# Reading the interface of a minibinder and a DUF541 protein

The target is a DUF541 domain-containing protein from Chitinophaga.

Target sequence: MKKILLAAMVLLAASNSYSQEKETSIEVRGVAKLDREVESYYIDFAIAEEYGETEGRKPFEDLKKAFFAKAKAAGLEESRFKEDKMAYQALQYYREGTLYTFETRTKEELLKATRLANGGGVVTIAGSRLKFKPVKDDEKLYDAAFSVCKEKAASLAKALNKKLGAVLTVTDYTSPELVSEENFYYKPATDQYYYLSVKFAIE

Starting binder sequence: SLEALANNPDALHELGVQLFALAPKDDDDDLSDEDMEQIIIDFFKDQGVPASDEEYREKAKYVAEKFRSQ

Every structure and outcome here is a computed prediction, and none has been tested by experiment.

## The second and fourth helices

The first mutant changes leucine 19 to glutamate and phenylalanine 20 to isoleucine in the binder's second helix. Leu19 rests on target Tyr186, and Phe20 sits among target Tyr41, Lys107, Leu110, Phe184 and Pro188. Predicted affinity falls far below that of the starting design, which remains the running best. The mutant cannot be placed reliably. Charging a hydrophobic contact or removing a well-surrounded ring could each be responsible.

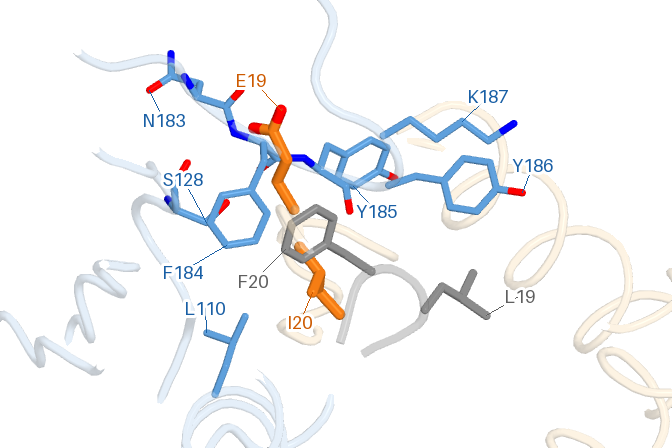
Leucine 19 to glutamate and phenylalanine 20 to isoleucine are overlaid on the earlier pose, with old side chains gray, new ones orange and target residues, including Phe184 and Tyr186, blue. In every panel, a dashed line is a polar contact in that particular model; the description keeps to bonds found in a majority of the models.

Arginine 68 to glutamine alters a fourth-helix residue with no lasting target contact. The modelled grip loosens greatly, and no dependable pose emerges. The contacts do not explain this, though Arg68 may support the binder's own fold.

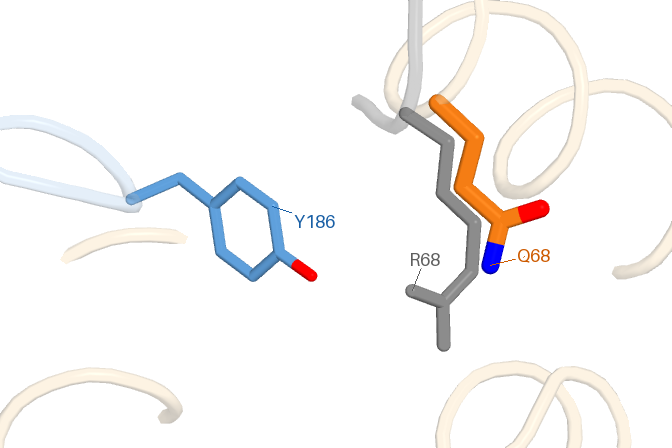
Arginine 68 to glutamine is overlaid on the earlier pose, with target Tyr186.

## The acidic loop and the helix before it

Aspartate 29 to asparagine changes a binder loop residue that has no regular partner on the target. In the prediction, this makes the binder stickier, and the mutant becomes the running best. Asn29 lies against target Tyr186 and Lys187, while binder Asp26 gains contact with target Val38. Removing a charge from a run of aspartates may ease repulsion and let the loop settle.

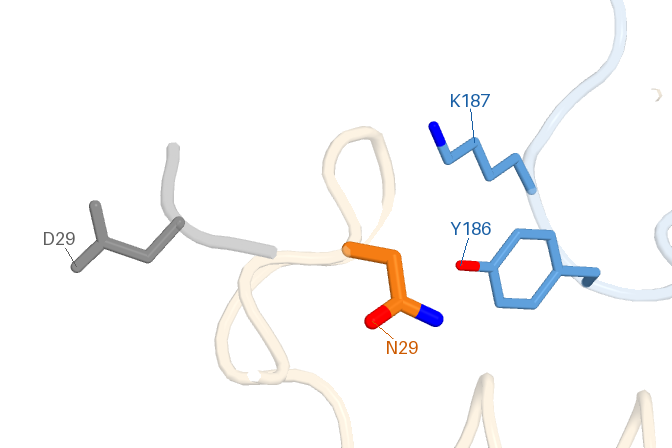
Aspartate 29 to asparagine is shown in the new pose with target Tyr186 and Lys187.

Next come valine 17 to methionine and aspartate 26 to glutamine. Val17 touches target Leu110 and Phe184 and shares a backbone hydrogen bond with target Tyr185. Asp26 meets the target at Val38, hydrogen-bonds to its Tyr41 and forms a salt bridge with its Lys107. Predicted binding is greatly diminished, leaving the pose uncertain. Methionine may fit poorly, and neutral glutamine cannot keep the salt bridge.

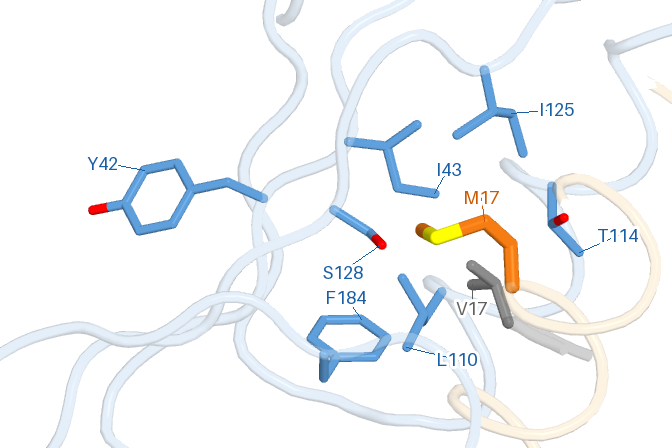
Valine 17 to methionine is overlaid on the earlier pose, with target Leu110, Thr114 and Phe184.

Another mutant combines aspartate 10 to glutamate, alanine 21 to leucine and aspartate 27 to phenylalanine. Asp10 touches target Gly120 and Thr124, Ala21 meets target Leu110 and Leu111, and Asp27 lies near the like charge of target Asp35. Computed affinity drops far below the running best. Leu21 adds contact with target Lys107 and Phe27 grazes target Asp191, but binder His13 loses its hold on target Ile125. Extra bulk at position 21 may displace the helix.

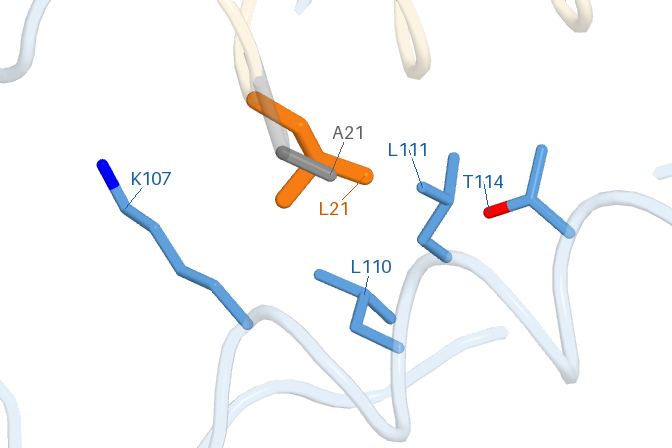
Alanine 21 to leucine is shown with target Lys107, Leu110 and Leu111.

Leucine 12 to tyrosine is paired with alanine 21 to glutamate. The Leu12 backbone hydrogen-bonds to target Tyr185, and Ala21 faces target Leu110 and Leu111. The predicted grip loosens sharply, with no trustworthy placement. A carboxylate would suit those leucines poorly, although the tyrosine may contribute too.

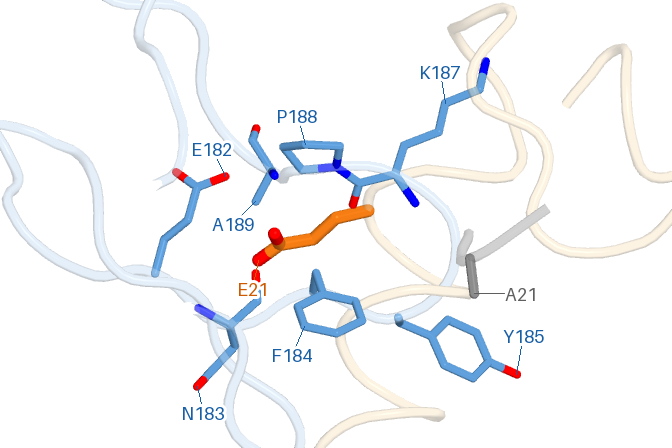
Alanine 21 to glutamate is overlaid on the earlier pose, with target Phe184, Tyr185 and Pro188.

Aspartate 26 to methionine, made alone, replaces the binder's link to target Val38, Tyr41 and Lys107. This leaves the modelled binder far less sticky and without a clear pose. Methionine offers packing but no charge, so the aspartate's polar bonds probably help anchor the loop.

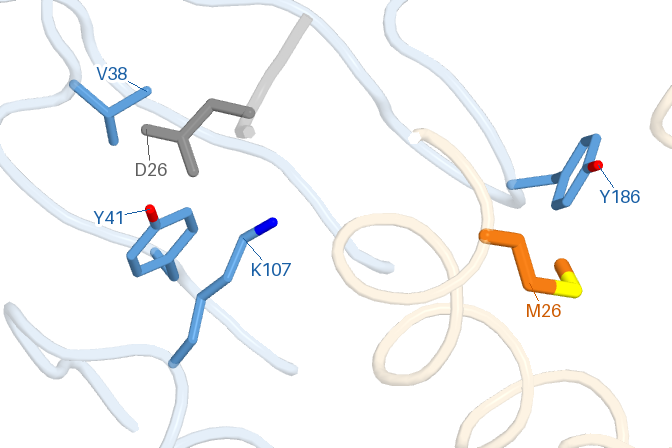
Aspartate 26 to methionine is overlaid on the earlier pose, with target Val38, Tyr41 and Lys107.

## Beside target Tyr185 and Tyr186

Leucine 12 to glutamate, glycine 16 to tryptophan and alanine 23 to aspartate come together. The backbones of Leu12 and Ala23 bond to target Tyr185 and Lys107 respectively, while Gly16 only brushes target Tyr185 and Tyr186. Predicted binding is diminished. Trp16 leans on target Tyr185 and Asp23 keeps the backbone bond, but Glu12 disengages and binder Asp26 loses its hydrogen bond to target Tyr41. The large ring may shift the binder enough to disturb the loop.

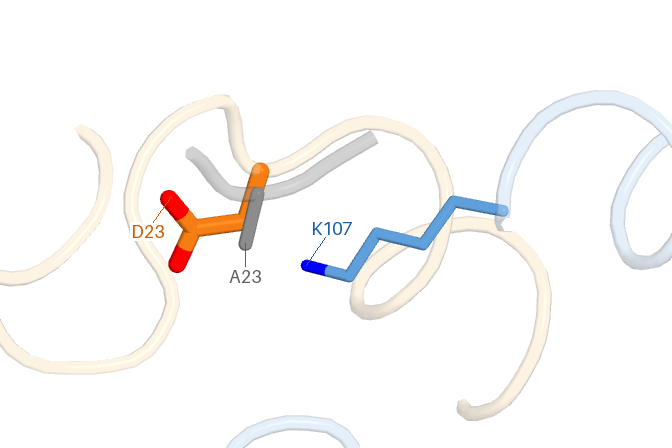
Alanine 23 to aspartate is shown with target Lys107.

Glycine 16 to arginine accompanies methionine 36 to phenylalanine. Gly16 skims the same target tyrosines, and Met36, in the third helix, touches target Tyr186. Expected affinity falls below the running best. Arg16 reaches target Tyr185 and Phe36 keeps the methionine's contact, yet binder Leu12 and Lys25 lose backbone bonds to the target. Again, position 16 may lack room for a large side chain.

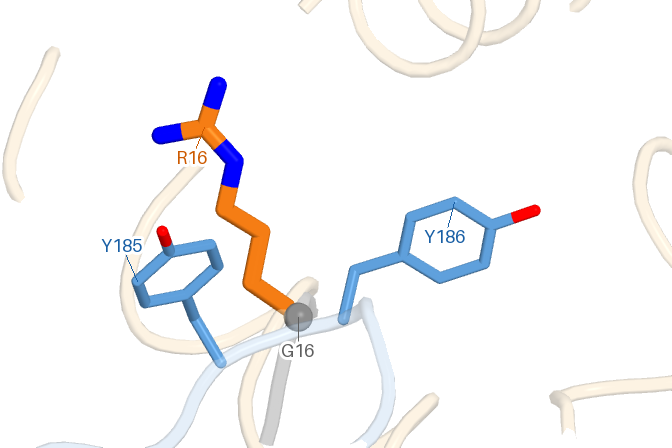
Glycine 16 to arginine is shown with target Tyr185 and Tyr186.

## Along the target helix and its following loop

Glutamate 14 to glutamine is combined with alanine 23 to glutamine. Glu14 touches target Ala117 and Ile125 and bonds to the backbone of target Gly119, while Ala23 holds target Lys107 through its own backbone. The modelled grip tightens, making this the running best. Gln14 hydrogen-bonds to the backbone of target Thr114, Ala117 and Gly119, and Gln23 keeps the existing bond. An amide can donate hydrogen bonds to carbonyls where a carboxylate cannot, a plausible explanation, though neither change is tested alone.

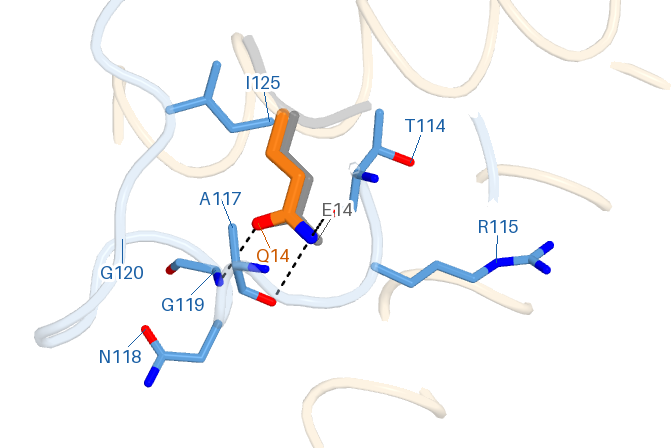
Glutamate 14 to glutamine is shown with target Thr114, Ala117 and Gly119.

The next mutant carries alanine 11 to arginine, glutamine 18 to methionine and phenylalanine 67 to tryptophan. Ala11 touches target Gly119, Gln18 meets target Leu111 and Thr114, and Phe67 lies against target Tyr185 and Tyr186. Together the changes make the binder less sticky in the prediction. Those contacts persist and Arg11 adds a bond to target Asn118, but binder Gln14 and Gln47 lose theirs to target Gly119. The arginine may crowd this target loop.

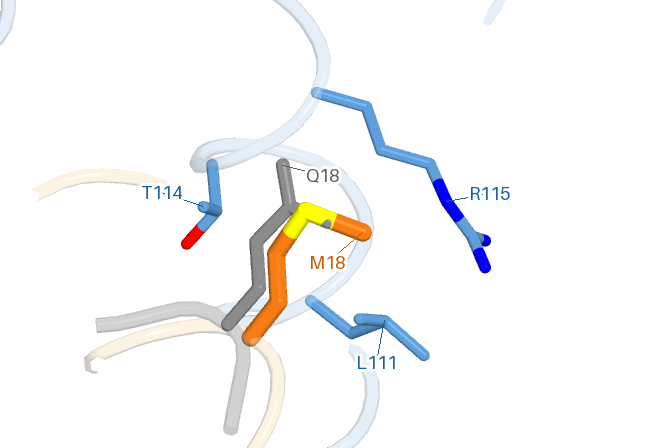
Glutamine 18 to methionine is shown with target Leu111, Thr114 and Arg115.

Glycine 16 to tyrosine, glutamine 18 to aspartate and leucine 19 to tyrosine follow. Gly16 and Leu19 face target Tyr186, while Gln18 rests on target Leu111 and Thr114. Computed binding is greatly diminished, and no convincing complex forms. Crowding by the new rings or a charge beside the target leucine could be the cause.

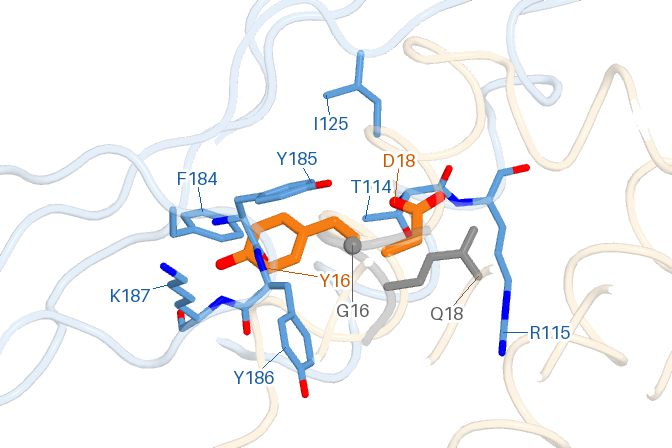
Glycine 16 to tyrosine and glutamine 18 to aspartate are overlaid on the earlier pose, with target Thr114, Tyr185 and Tyr186.

Glutamine 18 to histidine changes only the residue over target Leu111 and Thr114. Predicted affinity is roughly retained, and the running best stands. His18 adds a hydrogen bond to target Thr114 and contact with target Arg115, while binder Met36 leaves target Tyr186. The gains and losses may cancel.

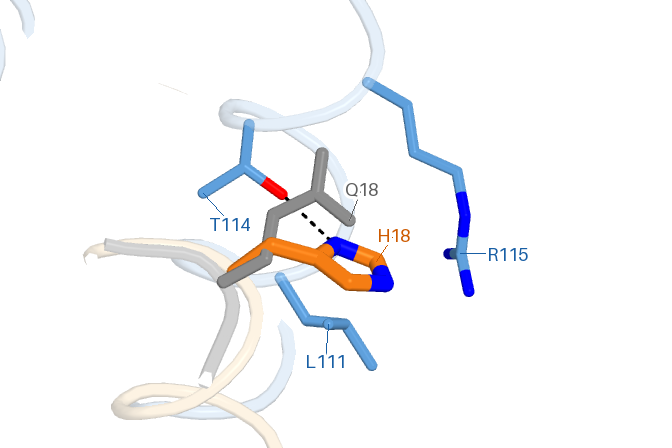
Glutamine 18 to histidine is shown with target Leu111, Thr114 and Arg115.

## Where the binder's helix and loop meet the target

Alanine 21 to tyrosine comes with asparagine 29 to tyrosine. Ala21 sits against target Leu110 and Leu111, and Asn29 against target Tyr186 and Pro188. The predicted grip loosens greatly, and the binder's position is unresolved. This fits limited space at position 21, although the loop change could also be costly.

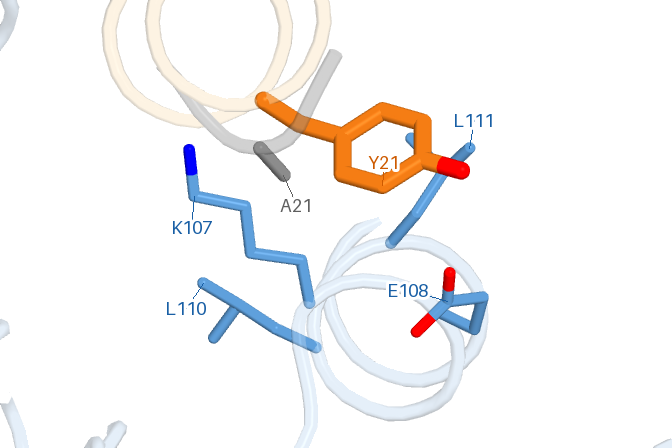
Alanine 21 to tyrosine is shown with target Lys107, Leu110 and Leu111.

Glutamine 18 to isoleucine joins glutamine 23 to alanine and aspartate 28 to proline. Gln18 touches target Leu111 and Thr114, the Gln23 backbone bonds to target Lys107, and Asp28 grazes target Pro188. The modelled binder becomes stickier, and these changes enter the running best. Ile18 and Ala23 keep the same partners, Pro28 meets target Tyr186, and binder Asp27 settles on target Pro188. Isoleucine may better match the target leucine, and proline may stiffen the loop, but their contributions cannot be separated.

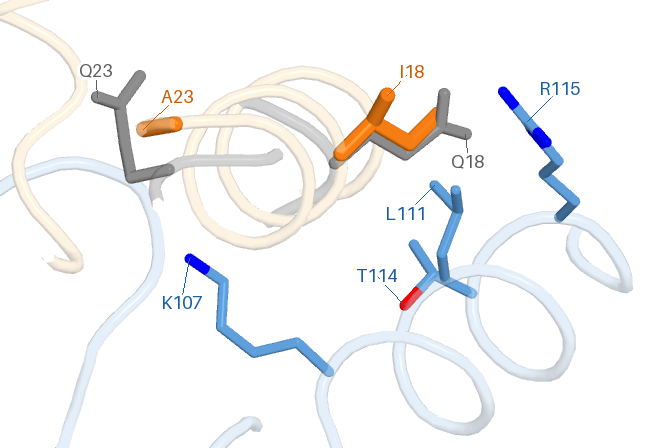
Glutamine 18 to isoleucine and glutamine 23 to alanine are shown with target Lys107, Leu111 and Thr114.

Glutamine 14 to arginine, alanine 21 to isoleucine and aspartate 26 to glutamate are made together. Gln14 bonds to the backbone of target Thr114, Ala117 and Gly119, Ala21 touches target Leu110 and Leu111, and Asp26 pairs with target Lys107. Expected binding is greatly diminished. Glu26 preserves the salt bridge, but Arg14 hydrogen-bonds only to target Ala117, and binder Val17 loses target Leu110 and Thr114. The larger side chains may push the helices apart.

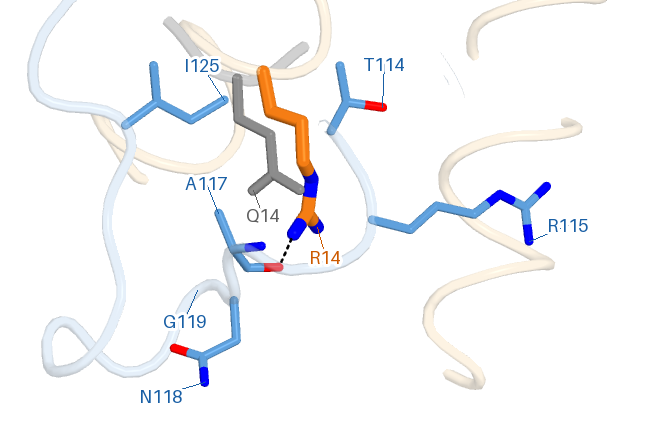
Glutamine 14 to arginine is shown with target Thr114, Ala117 and Ile125.

Valine 17 to leucine is paired with phenylalanine 20 to tryptophan. Val17 touches target Leu110, Thr114, Phe184 and Tyr185, and Phe20 meets target Tyr41, Leu110 and Phe184. Predicted affinity is about the same, so the running best stays. Leu17 reaches target Ile125 and Ser128, and Trp20 hydrogen-bonds to target Tyr41, but both lose target Leu110. This patch seems to tolerate somewhat larger residues of similar chemistry.

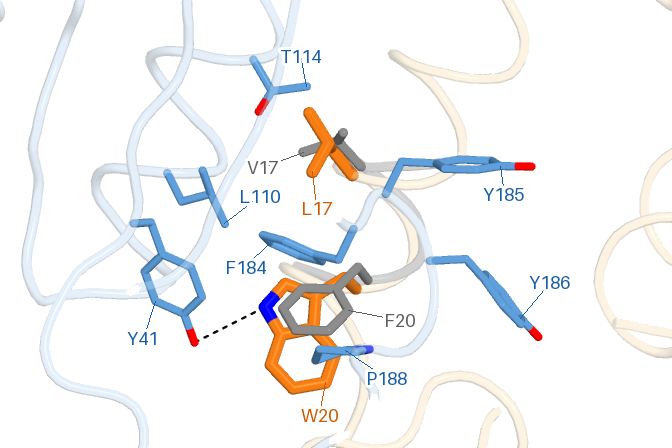
Valine 17 to leucine and phenylalanine 20 to tryptophan are shown with target Tyr41, Leu110 and Phe184.

## The whole interface

The best design overall carries glutamate 14 to glutamine, glutamine 18 to isoleucine, aspartate 28 to proline and aspartate 29 to asparagine. It is predicted to bind far better than the start, with a confidently modelled interface.

Final binder sequence: SLEALANNPDALHQLGVILFALAPKDDPNDLSDEDMEQIIIDFFKDQGVPASDEEYREKAKYVAEKFRSQ

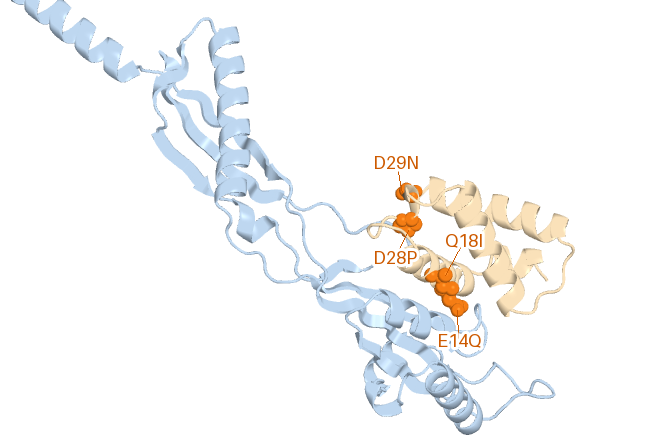
The final complex is shown with the target pale blue, the binder pale orange and side chains that differ from the start as orange spheres.

The predictions favor a binder whose second helix presents a hydrophobic face to target Leu110, Leu111, Thr114 and Phe184. That means valine or leucine at binder position 17, an aromatic ring at 20 and alanine at 21. Position 18 is more permissive, with isoleucine in the best design. Toward the start of that helix they favor polar groups, with binder His13 bonding to target Ser128 and a neutral amide at 14 bonding to the target backbone.

In the binder's loop, they favor aspartate at 26 opposite target Lys107, with uncharged proline and asparagine at 28 and 29. These last two join binder Leu19, Met36 and Phe67 around target Tyr186.

The predictions argue against replacing binder Asp26 or Arg68, even though the latter makes no lasting target contact. They also discourage enlarging binder Gly16 or Ala21, although that evidence comes entirely from combined changes. Throughout, a new contact is worth pursuing only after checking what it displaces elsewhere.